The binder covers a mostly helical stretch of the ADF-H domain of twinfilin from Dictyostelium discoideum, along with parts of the neighboring strands. Hydrophobic side chains fill the middle of this surface, with arginines and lysines toward either end.

Target: SSGIPASQELISAFGSANTGDVRLIKVVIKNDELVVDQKLNVQSDFETDLELAHSVLQKDSPCYILYKKDDKSIELTGYNWIFMFFVPDNAKVREKMTYAATRGNLKRELGASHFVDEIYSSNMNDFSKKGYQQHKL

Starting design, a 73-residue minibinder: GFEERLNRLERRLDELDDRLDDVFAYQARHPGDLSGDRVAARLLRQLDVPGAEEDIANERRAGRRPRRRRWRR

The two are predicted to dock like this:
Amino acid sequence: SSGIPASQELISAFGSANTGDVRLIKVVIKNDELVVDQKLNVQSDFETDLELAHSVLQKDSPCYILYKKDDKSIELTGYNWIFMFFVPDNAKVREKMTYAATRGNLKRELGASHFVDEIYSSNMNDFSKKGYQQHKL
Amino acid sequence: GFEERLNRLERRLDELDDRLDDVFAYQARHPGDLSGDRVAARLLRQLDVPGAEEDIANERRAGRRPRRRRWRR
């Protein structure tokens, strides 16, 4: 573990998003803390909305995206989520290591059972309807 | 000299980047397994200690630069 904790703002934002209009939460590491960078609202169905990620992904910086599906959890209050990990090839090596080392802790602090699927990629195009359909094959 | 130090740093970062490609591929295939996370944490600590540049150079001599791979495979 990298020892980087989730901020209280992030934990609260994720909890609120489970019952609100939020489609995705972009999470980054700032000042040794996992923080909310951006939130985007639901526009359409979850597969169509996947391309919204392109408006928040940066070509040279890693991030996580907490992505809300349209189906509700059977066992938990709220919706099922997809955990997304974007690590572009040209990101700084220290950042790549930091995000790789922090991944598990983020999922644990938010509750791993919320995440029914995961998409890890260096290619922005994988975070799209087509990319998701290919991921499921 | 200065140029030689830059070349060593570049080789160090390339080797680390190749190691990270393997870590990411592993995490993608086994998202619930923290082994890759622990490798990344170790590499990060090695970079932050005195002599990290030398440790990376030694690692390069022990291994070969792998072909680049997509994470999702």
């Amino acid at each position: 573990s990298s020892g980087i904790p989730a901020s209280q703002e992030l934990i609260s934002a994720f909890g609120s998003a489970n019952t609100g209009d939020v489609r995705l939460i972009k999470v980054v590491i700032k000042n040794d803390e996992l923080v909310v960078d951006q939130k985007l609202n639901v526009q359409s169905d979850f597969e169509t909305d996947l391309e919204l990620a392109h408006s928040v992904l940066q070509k040279d910086s890693p991030c996580y995206i907490l992505y809300k599906k349209d189906d509700k959890s059977i066992e938990l209050t709220g919706y099922n989520w997809i955990f997304m990990f974007f690590v572009p090839d040209n990101a700084k090596v220290r950042e790549k290591m930091t995000y790789a080392a922090t991944r598990g802790n983020l999922k644990r602090e938010l509750g791993a059972s919320h995440f029914v699927d995961e998409i890890y990629s260096s290619n922005m195009n994988d975070f799209s309807k087509k990319g998701y359909q290919q991921h499921k094959l | 000299g200065f140029e030689e130090r830059l070349n060593r740093l570049e080789r160090r970062l390339d080797e680390l980047d190749d190691r990270l490609d393997d870590v990411f591929a592993y995490q993608a295939r086994h998202p619930g397994d923290l082994s890759g996370d622990r490798v990344a944490a170790r590499l990060l600590r090695q970079l932050d200690v005195p002599g990290a540049e030398e440790d990376i150079a030694n690692e390069r001599r022990a291994g070969r630069r792998p072909r680049r791979r997509r994470w999702r495979r």

Nothing here is measured in a lab: the structures are predicted, and each outcome is a model's judgment of the interface.

At the start, the binder's first helix lies against target F85, V87, V93, K96, M97 and Y120, and its second runs along target M97 to G104. Each mutant below makes one or more substitutions in the best design so far.

What does R72N do, in the binder's tail?

Result: Computed binding stays about the same, and the substitution is not kept. Neither side chain has a steady target contact. Binder L13 and D17 stop resting against target V93, at no apparent cost.

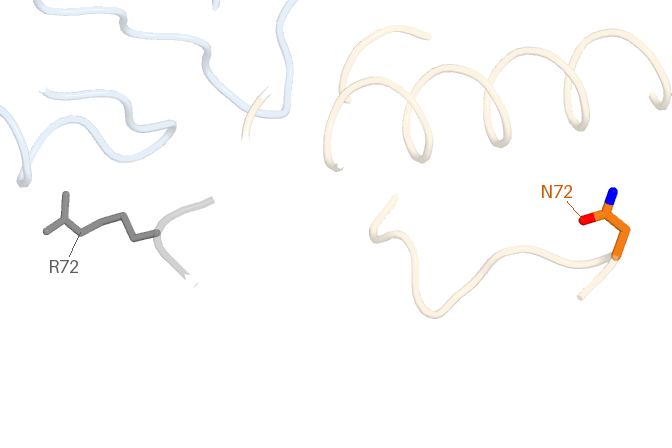
R72N, with the old binder laid onto the new pose; close-ups show old side chains in gray, new ones in orange and target residues in blue, though none is near enough here. Dashes in these pictures mark polar contacts in a single prediction; only those that persist from model to model count as bonds in the text.

What happens with P31D and D37Y together?

Result: The mutant is far less likely to bind, by the model, and is dropped. Binder P31, in the loop after helix 1, touches target E118, and its backbone hydrogen-bonds to target R103 and K107. Binder D37, in helix 2, forms a salt bridge with target R103 and a hydrogen bond to the target backbone at G104. The model cannot confidently place the mutant, and either substitution could be responsible.

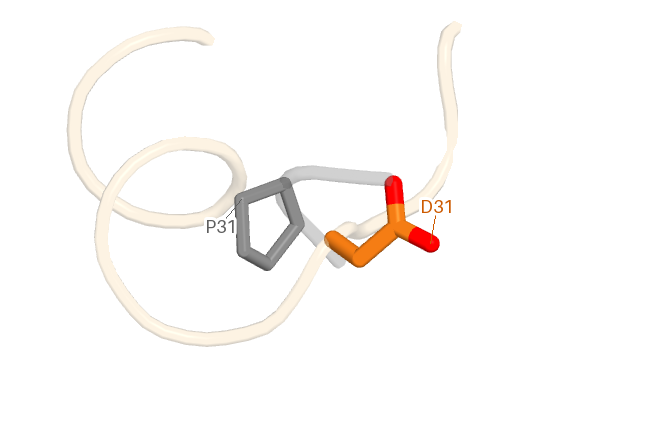
P31D, with the old binder overlaid on the new pose.

And D37L alone?

Result: Computed binding falls sharply, so D37 stays. Again there is no reliable pose. Leucine is close to aspartate in size but can form neither the salt bridge nor the hydrogen bond, which suggests that these polar contacts anchor the binder.

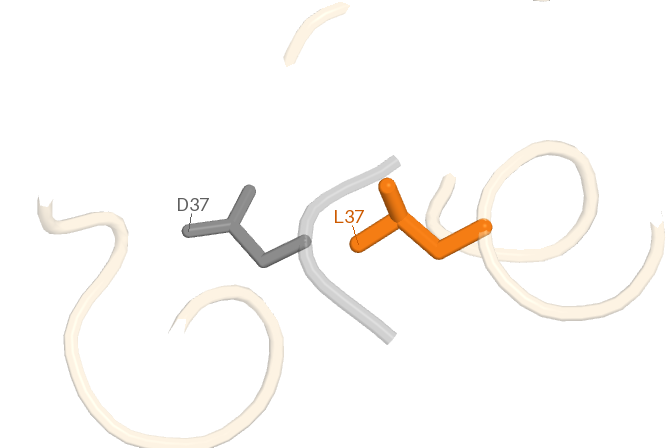
D37L, with the old binder overlaid on the new pose.

How does the pair F24L and L34D fare?

Result: This mutant is predicted to bind slightly more tightly and becomes the best design so far. In helix 1, the smaller L24 still sits against target F85 and V87 but gives up target K96 and A100. In helix 2, L34 only grazes target R103 and G104, whereas D34 forms salt bridges with target R103 and R108. An acid plausibly suits those arginines, but the two substitutions' effects cannot be separated.

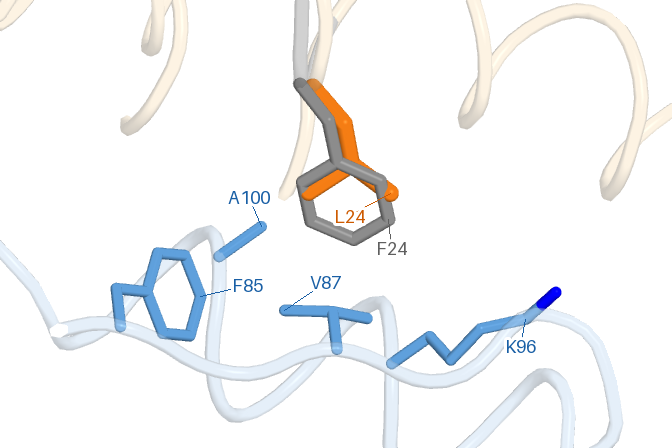
F24L beside target F85, V87, K96 and A100.

What if that side chain shrinks again, with L24V?

Result: Predicted binding hardly moves, and L24 is retained. The shorter valine only brushes target F85 and V87, while binder E54 and A57 pick up contacts with target K92. Those gains may offset the looser packing.

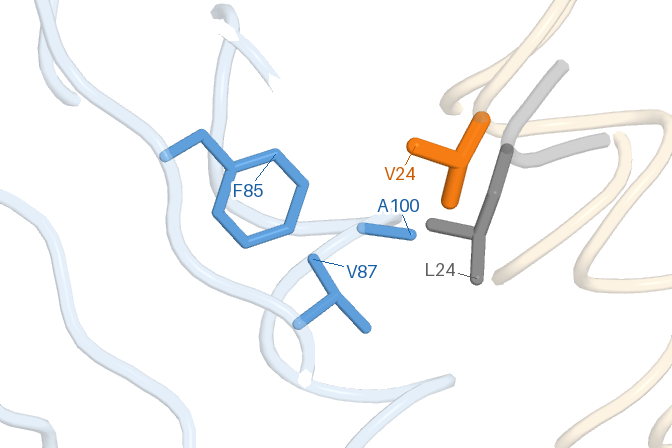
L24V beside target F85, V87 and A100.

What comes of D33Y with D37Q?

Result: The model predicts much weaker binding, and both are discarded. With no dependable pose, the new contacts are unknown. Before the change, binder D33, in the loop, hydrogen-bonds to target R103 through its backbone. Glutamine at binder position 37 is polar but uncharged, so the outcome fits a need for the acid there, although D33Y may contribute.

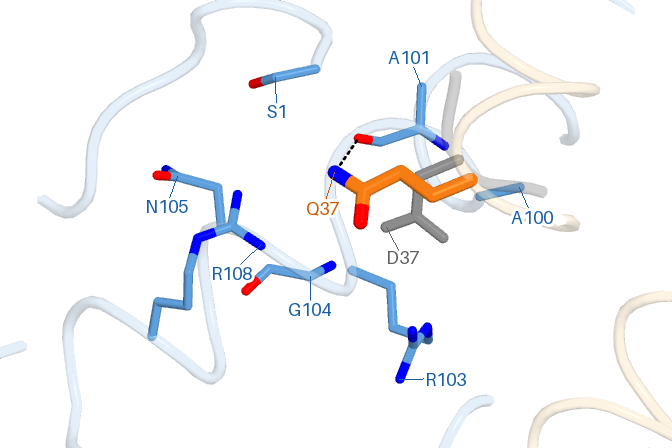
D37Q among target residues including A101, R103, G104 and R108.

How about L16M, R38H and W71H?

Result: Computed binding goes down, and none is kept. M16 in helix 1 meets target M97 just as leucine does, binder position 38 still skims target S1, and tail position 71 has no steady partner either way. Elsewhere, binder D37 loses its packing against target A101, and binder E53 its hydrogen bond to the backbone of target R94. The contacts single out no culprit.

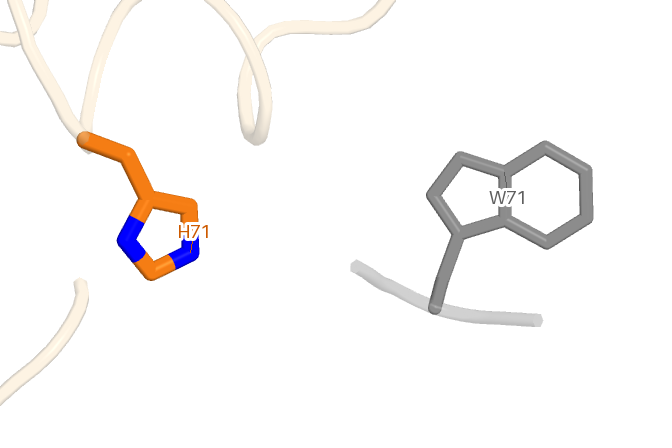
W71H, with the old binder overlaid on the new pose.

What do G32H and D34Y change?

Result: By the model, the mutant is about as likely to bind as before, and it is set aside. Binder loop position 32 remains at the fringe of target K107. Y34 trades the aspartate's salt bridges for packing against target R103 and G104, while binder E54 gains a salt bridge with target R94. The charge at position 34 therefore seems replaceable.

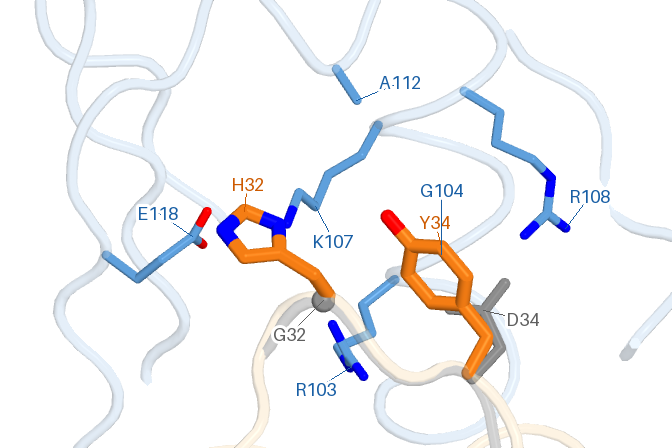
D34Y and G32H near target residues including R103, G104, K107 and R108.

What does reversing a charge in helix 2 with R45E do?

Result: Computed binding goes up, making this the best design so far. Neither side chain steadily touches the target, so the effect is probably indirect. Binder L47 regains target M97, and binder E54 now lies against target R94 and forms a salt bridge with it. A more negative binder may suit this positively charged surface.

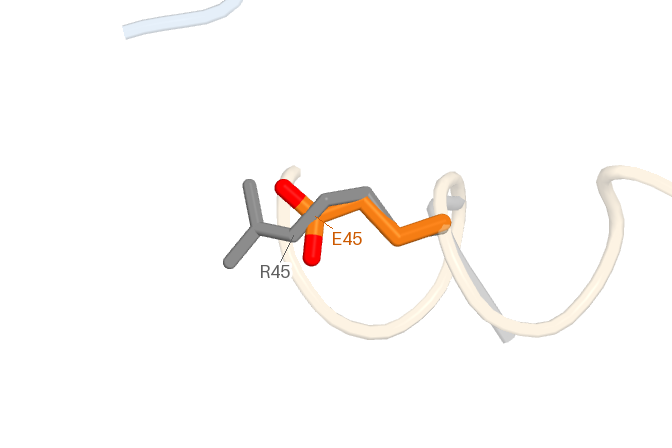
R45E, with no target residue close enough to draw.

Where do L9Y, G51D and E53D lead?

Result: Predicted binding is essentially unchanged, and the three are left behind. D51, in helix 3, gains a salt bridge with target R94, while binder positions 9 and 53 still have no steady contact. In the tail, binder R69 pairs with target D89 but also approaches the like-charged target K96. New salt bridges need not add up to a gain.

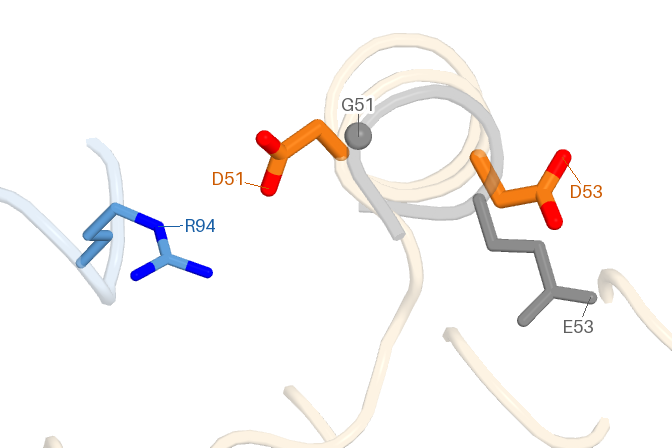
G51D and E53D with target R94.

What is the effect of P31M plus W71S?

Result: Binding becomes far less likely in the model, so neither is adopted. In the best design so far, P31 nestles against target E118 and Y120, and W71 now lies across target V87, Y120, S121 and S122. The mutant cannot be placed with confidence. Losing proline's rigidity, tryptophan's broad surface or both could explain this.

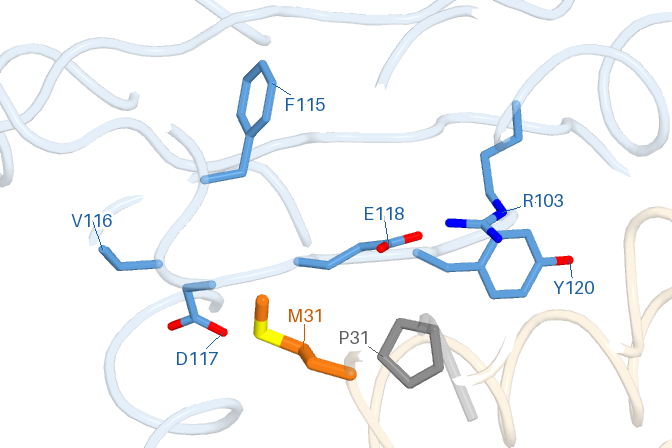
P31M near target residues including R103, E118 and Y120.

What about A52D, in helix 3?

Result: Computed binding holds level, and the best design so far stands. Neither side chain makes a lasting target contact. Binder E53 gains contacts with target K92 and V93, while binder L47 and E54 lose packing against target M97 and R94 respectively, perhaps an even trade.

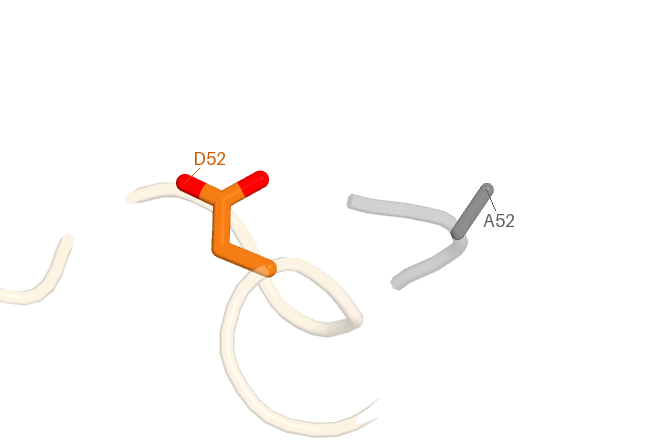
A52D, with the old binder overlaid on the new pose.

How does the design respond to L9Y and S35R?

Result: Predicted binding is probably weaker, and the pair is not kept. Y9 in helix 1 just reaches target R94, and R35 in helix 2 has no steady partner. The pose shifts, and binder D34 loses its salt bridge with target R103. A positive charge next to D34 may be unwelcome, though S35R is not tested alone.

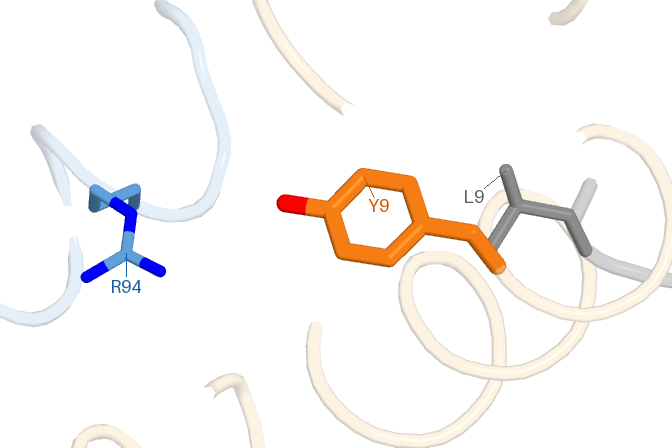
L9Y with target R94.

What follows from L47M and N58Q?

Result: The mutant is predicted to bind more weakly and is rejected. In the loop after helix 2, M47 still leans on target R94 and M97 but lacks L47's backbone hydrogen bond to R94. In helix 3, Q58 loses the asparagine's contact with target K92. Binder E54 also lets go of target R94, so a looser hold on that arginine may be part of the cost.

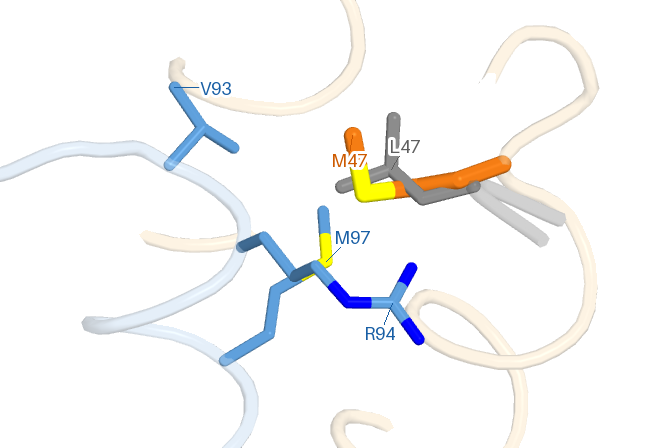
L47M beside target V93, R94 and M97.

What happens when helix 3 takes G51D, A52D and A57L?

Result: The model predicts tighter binding, and all three are carried forward. None of these positions has a steady target contact before or after, and elsewhere contacts are only lost, including that of binder L47 with target M97. The contacts do not explain the gain. Added negative charge is a possibility, but A52D alone and G51D in another combination leave computed binding about the same.

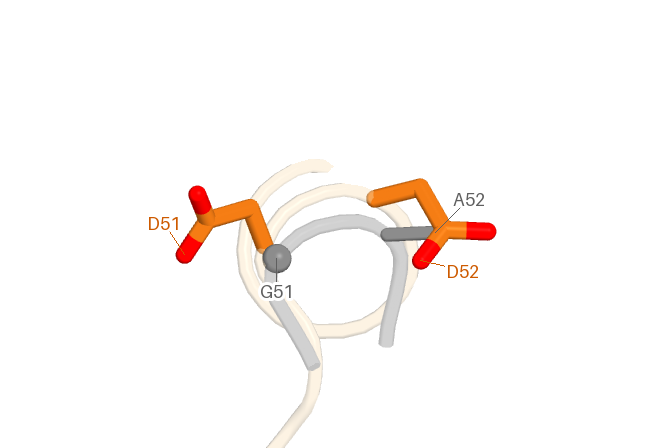
G51D and A52D, with no target residue close enough to draw.

That mutant is the overall best, carrying F24L, L34D, R45E, G51D, A52D and A57L. Its interface is confidently modelled, and it is predicted to bind far more tightly than the starting design.

Final design: GFEERLNRLERRLDELDDRLDDVLAYQARHPGDDSGDRVAARLLEQLDVPDDEEDILNERRAGRRPRRRRWRR

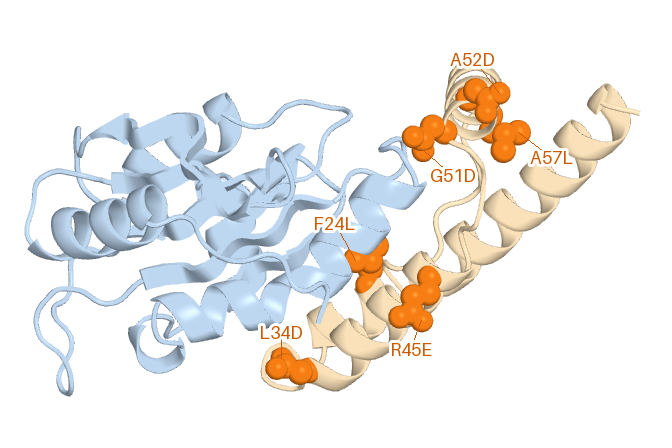
The final complex, with the target pale blue, the binder pale orange and side chains that differ from the start as orange spheres.

The predictions favor a hydrophobic center with acids facing the target's basic residues. Binder L13, L16, L20, L43 and L44 cover target V93, M97 and T98, and the small A40 fits against target A100 and A101, though most of these positions go untested. Binder position 24, by target F85 and V87, tolerates hydrophobic side chains of several sizes.

The clearest preference is for aspartate at binder position 37, facing target R103 and G104: every mutant that replaces it suffers a large predicted loss. Binder D17 and E54 pair with target K96 and R94 respectively, while binder position 34 accepts aspartate or tyrosine. Binder P31, L47, N58 and W71 also look worth keeping, although each is changed only alongside other substitutions.

Beyond the direct contacts, the model favors glutamate over arginine at binder position 45, but an extra acid does not help everywhere. The predictions argue against removing the charge of binder D37 and, more tentatively, against replacing the loop proline, loosening the hold on target R94 or adding positive charge near the target's arginines.